The target is a DUF6630 domain-containing protein from Paenibacillus.

Target sequence: MADEDLVPLIFDDTEDIDMILNDPDESLAYYSMLNHGLATKRFLFLDYKGEVDQEIVNYILDYEYAYDIELGTADQLEELGEFDYKYLPEKIREVNKLISRKGYGLFSYPTAGDFYALFIAELKHEGALTEVDLLEDEDIPEKERHIQLYI

Starting minibinder sequence: PPSEPERIRRRYLASLASRLPEYLARGEYEEALEALLTAMEVGGLEFLSYYERGYRRWEEREEERRQ

The two are predicted to dock like this:
């Protein structure tokens, strides 16, 4: 499975897909997806320290509105927003406990850096999303070269 | 009980209202402007009631952050 096969699994808008696949400034799908995802806020950017405020719950609510789907109740999202953590994967696992009930997951796009790029996608795509070695760099642990679903 | 689209809309408005003070506090003025414009498009004047509650929720989070 090639890197570019992930583009329509992550991005829904035909125009976005075409822009990524035909990116004049970047020939590698990994970089084009990362740059486009961050620029369009399809990916939620978080510093290695994690959230400053309610960025993850805000992202979930943005997704709910954009896709007209209820991923959690108001009480569940409030409880999620109050969840204390030491490092970000702990919070991502809590999110996935909640939204997996609706067939969705919060995935991490590999960055090779000291930040996270997170996105919500349907779990039916988990196998395909996590299959591809996007960075192909032996100095990076194998798990960190793939899209990950922390569970 | 409100319909699913109305629940989603209300929570979205509440989220916009509570994130506005944080954007302003962090100097993220472009994000603040976009949130305000979106809130007016989605909720109109109804947004004002959400903003009062959202600001209080932000104040509570600020208080908890300092503990």

Every structure and every effect on binding described here comes from computation, not from an experiment.

How would the binder substitution E4A change engagement with the target?

Prediction: It strengthens engagement. E4, in the binder's first helix, hydrogen-bonds to the backbone of target E70, but also brings its negative charge close to that glutamate. Alanine gives up the bond and only grazes E70, so relief from repulsion probably outweighs the lost contact. This design becomes the parent, the best so far and the one on which the next substitution is made.

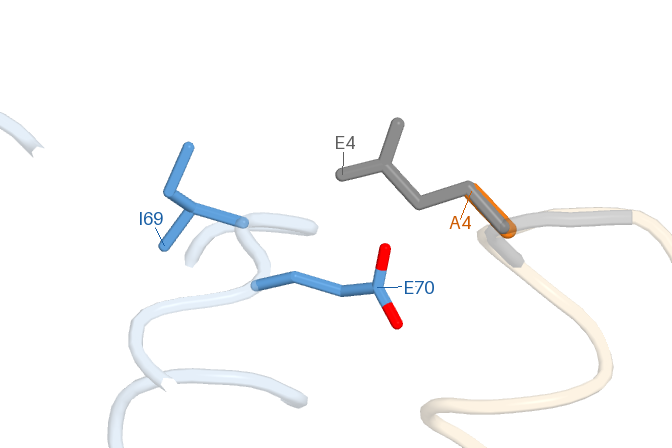
E4A beside target I69 and E70, with the old side chain in gray, the new one in orange and target residues in blue. Each close-up shows one of several predicted models, with close polar atoms joined by dashes; some don't hold up in repeat predictions, and the text doesn't count them.

Is I8R favourable or unfavourable for binding?

Prediction: Strongly unfavourable. Binder I8, a helical turn further along, nestles against target E64, Y65, D68, I69 and E70. With arginine there, the binder cannot be placed reliably on the target. Despite the surrounding acids, this spot seems to suit a compact hydrophobic side chain better than a long, charged one.

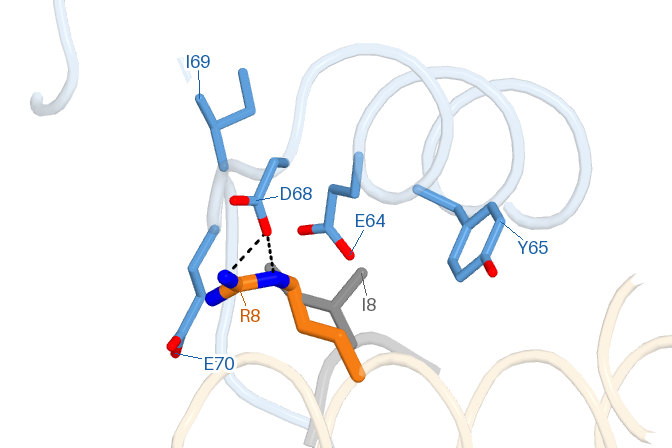
I8R among target E64, Y65, D68, I69 and E70.

Should the R26F design bind the target worse than the parent?

Prediction: Yes, it should bind worse. Binder R26, late in the first helix, rests against target V52 and forms a salt bridge with E55. Phenylalanine preserves the V52 contact but has no charge to offer E55, which probably accounts for the decline.

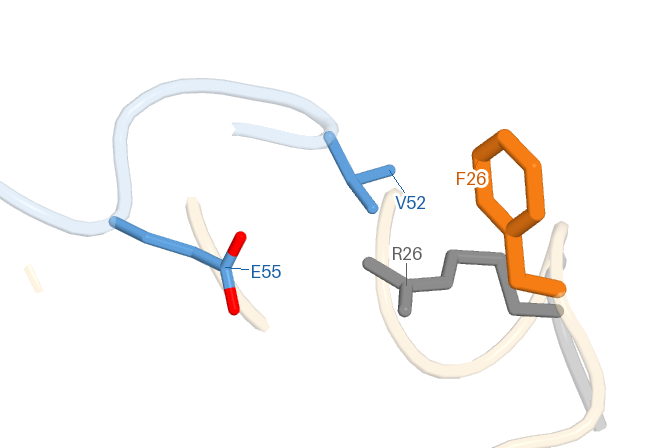
R26F with target V52 and E55.

What would R7Y do to the binder's hold on the target?

Prediction: It weakens the hold greatly. In the first helix, binder R7 makes a salt bridge with target E70, whereas tyrosine merely lies against it. Binder Y12 gains contact with target L61 and a hydrogen bond to D62, but these apparently cannot make up for the missing charge pair.

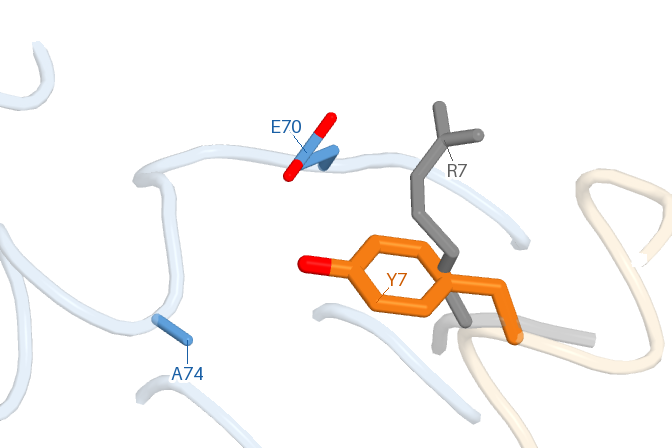
R7Y near target E70 and A74.

Does S15M help or hurt binding?

Prediction: It hurts badly. Binder S15, midway along the first helix, hydrogen-bonds to target N58 and sits against L61. The methionine design yields no dependable model of the complex. A likely reason is that methionine needs more room and lacks the hydroxyl that pairs with N58.

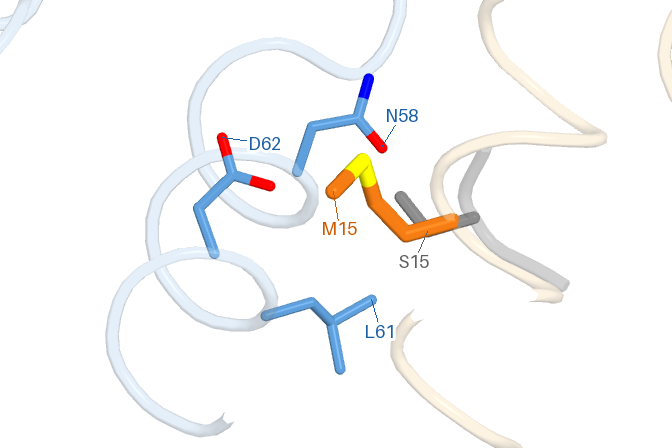
S15M laid onto the parent's pose, with target N58, L61 and D62.

Would you expect the Y12W design to bind worse than the parent?

Prediction: Yes, far worse. Binder Y12, also in the first helix, leans on target D62 and Y65. With tryptophan, the binder's placement becomes uncertain. Both side chains are aromatic, but the larger double ring may not fit where tyrosine does.

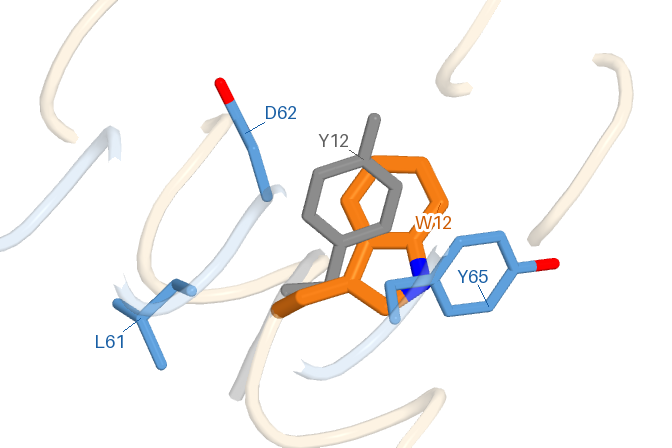
Y12W laid onto the parent's pose, with target L61, D62 and Y65.

How would R11E alter engagement with the target?

Prediction: It weakens engagement sharply. From the first helix, binder R11 forms salt bridges with target E64 and E70, hydrogen-bonds to the backbone of G72 and touches A74. No trustworthy arrangement emerges with glutamate. Reversing the charge presumably turns attraction to those acids into repulsion, and it also removes a hydrogen-bond donor.

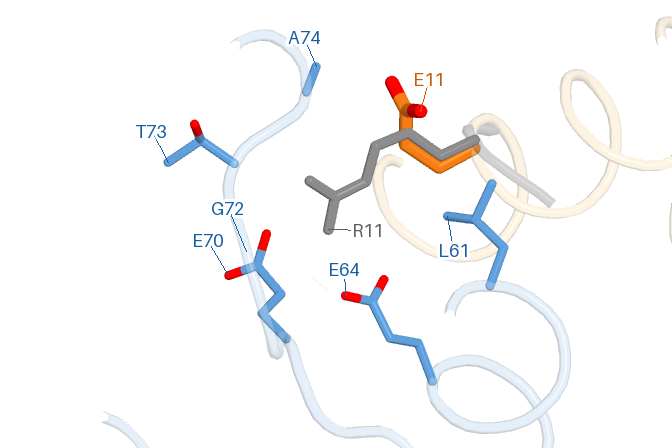
R11E laid onto the parent's pose, near target E64, E70, G72 and A74.

Is R26L a favourable or an unfavourable substitution?

Prediction: Unfavourable. Leucine loses the arginine's salt bridge to target E55 and scarcely reaches V52. An aromatic and an aliphatic replacement have now both fallen short, which suggests that hydrophobic contact at binder position 26 cannot stand in for the charge pair.

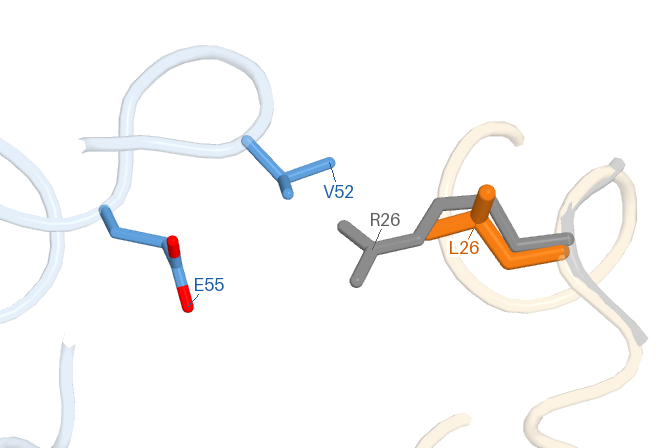
R26L beside target V52 and E55.

Should the S15H design fall behind the parent in binding?

Prediction: Yes, far behind. Where serine engages target N58 and L61, histidine leaves the binder without a convincing docked position. Histidine can form hydrogen bonds, so polarity alone seems insufficient. Together with S15M, this points to a need for a small side chain here.

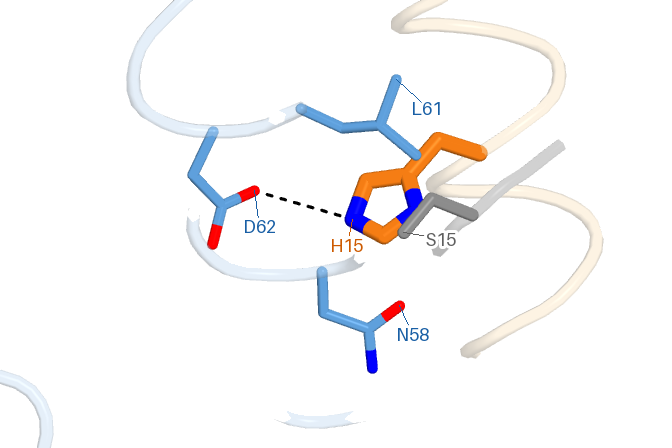
S15H with target N58, L61 and D62.

How would R11K change the binder's engagement with the target?

Prediction: It strengthens engagement greatly. Lysine keeps the salt bridges to target E64 and E70, the hydrogen bond to the G72 backbone and the contact with A74, and it adds packing against L61. Binder R7 also settles against target E70. The slimmer lysine may fit this site more snugly while supplying the same charge. The parent is now E4A+R11K.

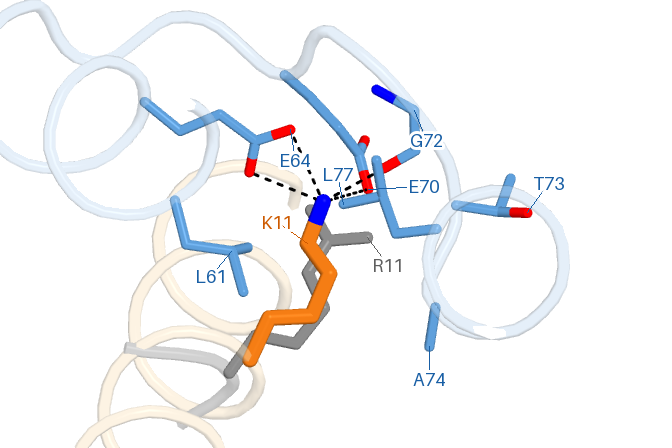
R11K among target L61, E64, E70, G72 and A74.

Does I8M work for or against binding?

Prediction: Against it. Methionine still meets target E64, I69 and E70 but loses Y65 and D68. Elsewhere, binder K11 gains contact with target L77, and binder Y12 a hydrogen bond to target D62. However, binder R7 loses its packing against target E70, and binder R61 lets go of target D53 and Q54. Isoleucine's branched shape seems to matter as well as its hydrophobicity.

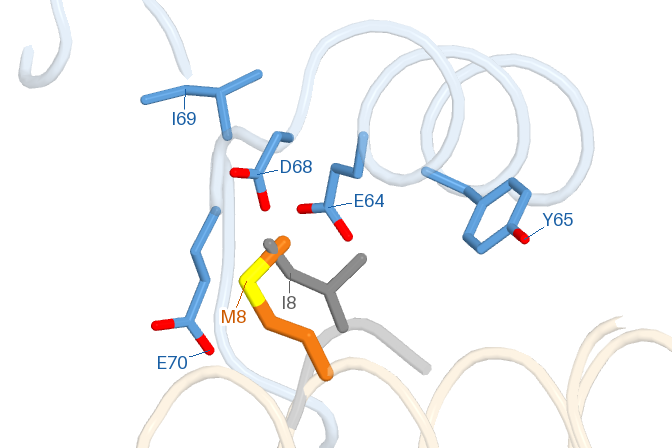
I8M among target E64, Y65, D68, I69 and E70.

Is the K11M design likely to bind worse than the parent?

Prediction: Yes, much worse. Methionine retains lysine's contacts with target L61 and A74 but forfeits the salt bridges to E64 and E70 and the hydrogen bond to G72. Binder R7 also stops packing against target E70. Since methionine resembles lysine in shape, the comparison suggests that the charged tip supplies much of this position's value.

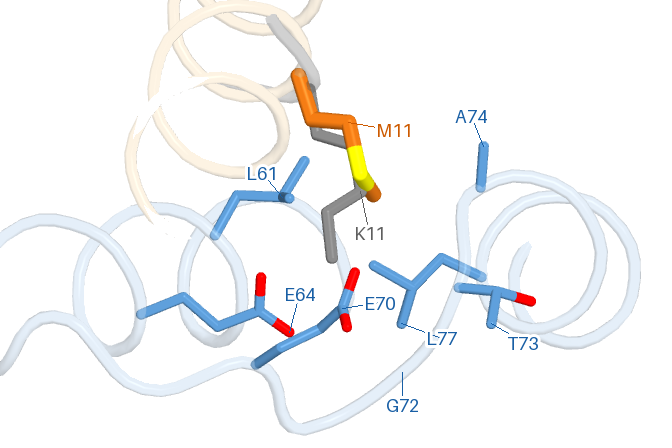
K11M with target L61, E64, E70, G72 and A74.

What effect would K11Y have on engagement?

Prediction: It weakens engagement severely. The tyrosine design has no reliable bound arrangement, so its contacts cannot be read. A bulky, neutral ring is probably a poor match for the site where lysine pairs with target E64 and E70.

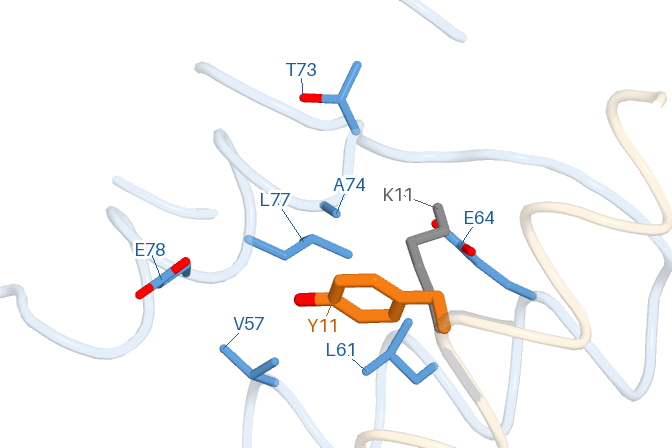
K11Y laid onto the parent's pose, near target L61, E64, A74 and L77.

With lysine now at binder position 11, is Y12W favourable or unfavourable?

Prediction: Strongly unfavourable again. In this parent, binder Y12 lies against target L61, D62 and Y65. The tryptophan design docks differently, with W12 against target A74 instead. Its poor showing in both parents supports the idea that the larger ring does not suit tyrosine's site.

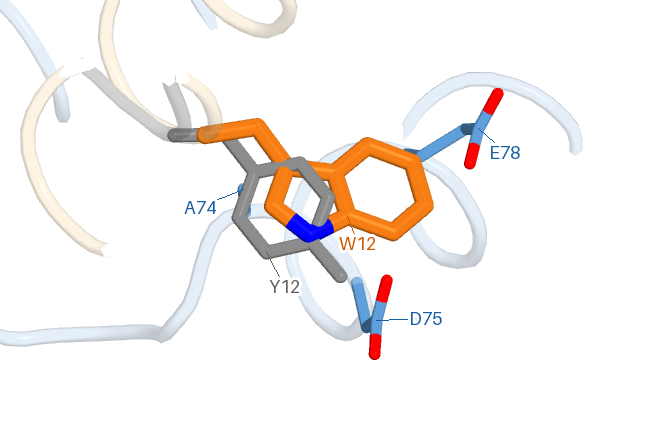
Y12W with the parent laid onto the variant's pose, near target A74, D75 and E78.

Should the V42L design bind less well than the parent?

Prediction: Yes, far less well. V42 reaches from the binder's second helix to target Y65, and with leucine the complex is no longer modelled with confidence. The longer, differently branched side chain might crowd Y65 or disturb the binder's own helices, but the contacts do not settle the cause.

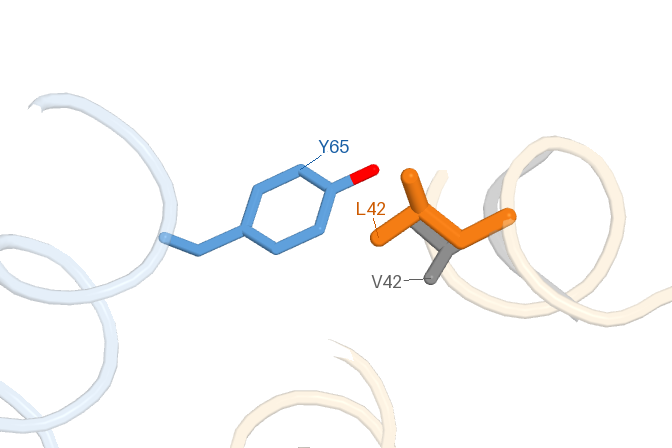
V42L laid onto the parent's pose, beside target Y65.

How would K11T affect the binder's hold on the target?

Prediction: It weakens the hold greatly, and no well-defined docking emerges. Threonine is polar but short and uncharged, so it is unlikely to replace lysine's links to target E64, E70 and G72. Every substitution that removes the positive charge at binder position 11 has fared far worse than its parent.

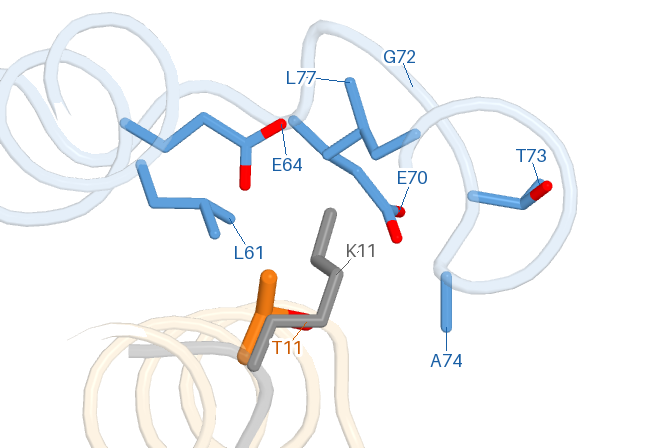
K11T laid onto the parent's pose, near target L61, E64, E70 and G72.

Is R7K helpful or harmful to binding?

Prediction: Harmful. Binder R7 both lies along target E70 and forms a salt bridge with it, while lysine hardly makes contact. The charge is the same, so arginine's longer reach or broader tip probably matters. The exchange that helps at position 11 does not transfer to a site just one turn away.

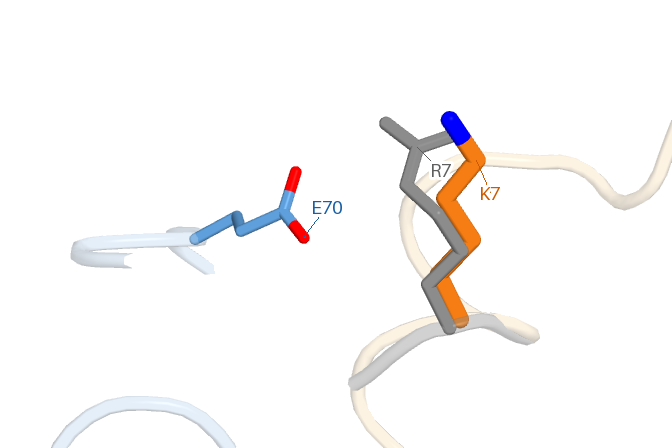
R7K beside target E70.

Would the Y51F design bind worse than the parent?

Prediction: No, about the same. At this position in the binder's third helix, neither ring makes lasting contact with the target. A salt bridge between binder R57 and target E78 disappears at no clear cost, suggesting that it contributes little. With no gain to keep, the parent retains Y51.

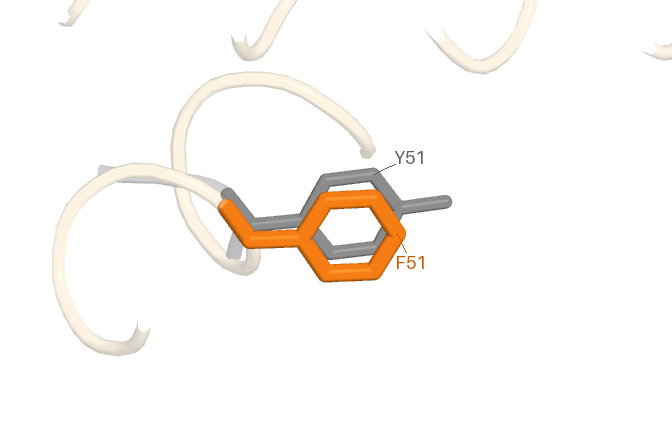
Close-up of Y51F in the binder.

How would R61L change engagement with the target?

Prediction: It weakens engagement greatly. R61, in the binder's third helix, forms a salt bridge with target D53 and rests against Q54, whereas leucine finds no consistent partner. The binder shifts, and its E22, R26 and R57 lose their respective interactions with target D53, E55 and E78. R61 may therefore help to position the whole binder.

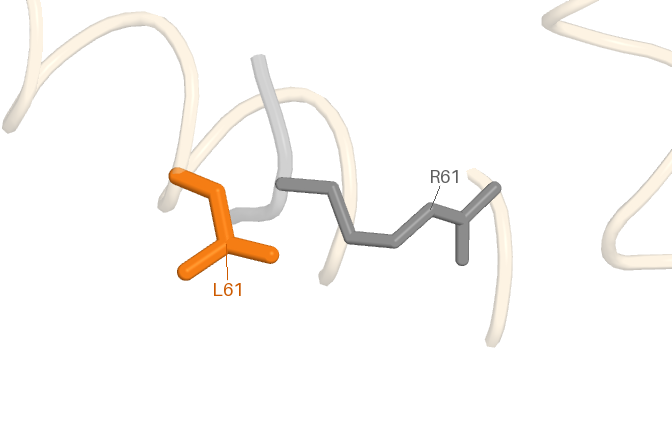
R61L with the parent laid onto the variant's pose.

The best design overall is E4A+R11K. It is predicted to bind far better than the starting design, and its interface is modelled with confidence.

Final sequence: PPSAPERIRRKYLASLASRLPEYLARGEYEEALEALLTAMEVGGLEFLSYYERGYRRWEEREEERRQ

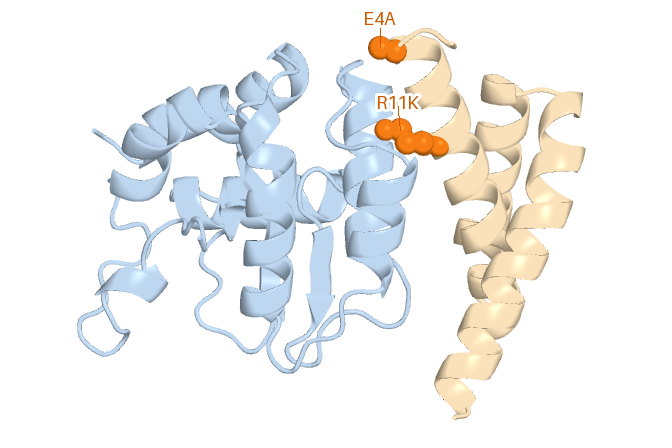
The final complex, with the target in pale blue, the binder in pale orange and the E4A+R11K side chains as orange spheres.

The predictions favour a binder that meets this target's acidic surface with well-placed positive charges, mostly from the first helix. Binder position 11 does best with lysine, which pairs with target E64 and E70, bonds to the G72 backbone and fits against L61 and A74. Arginine is preferred at binder positions 7, 26 and 61, facing target E70, E55 and D53 respectively. At binder position 4, close to target E70, alanine is favoured over glutamate.

Between these charges, the predictions favour a close fit. The binder's branched I8 suits the target patch around Y65 and I69, and its Y12 lies across target L61, D62 and Y65. Its small S15 offers a hydroxyl to target N58, and its compact V42 meets target Y65.

The changes to avoid are larger side chains at binder positions 12, 15 and 42, long flexible ones at 8, acids facing target E64 or E70, and neutral replacements at 7, 11, 26 and 61. Even lysine and arginine are not interchangeable in these models, so the choice between them is best made site by site.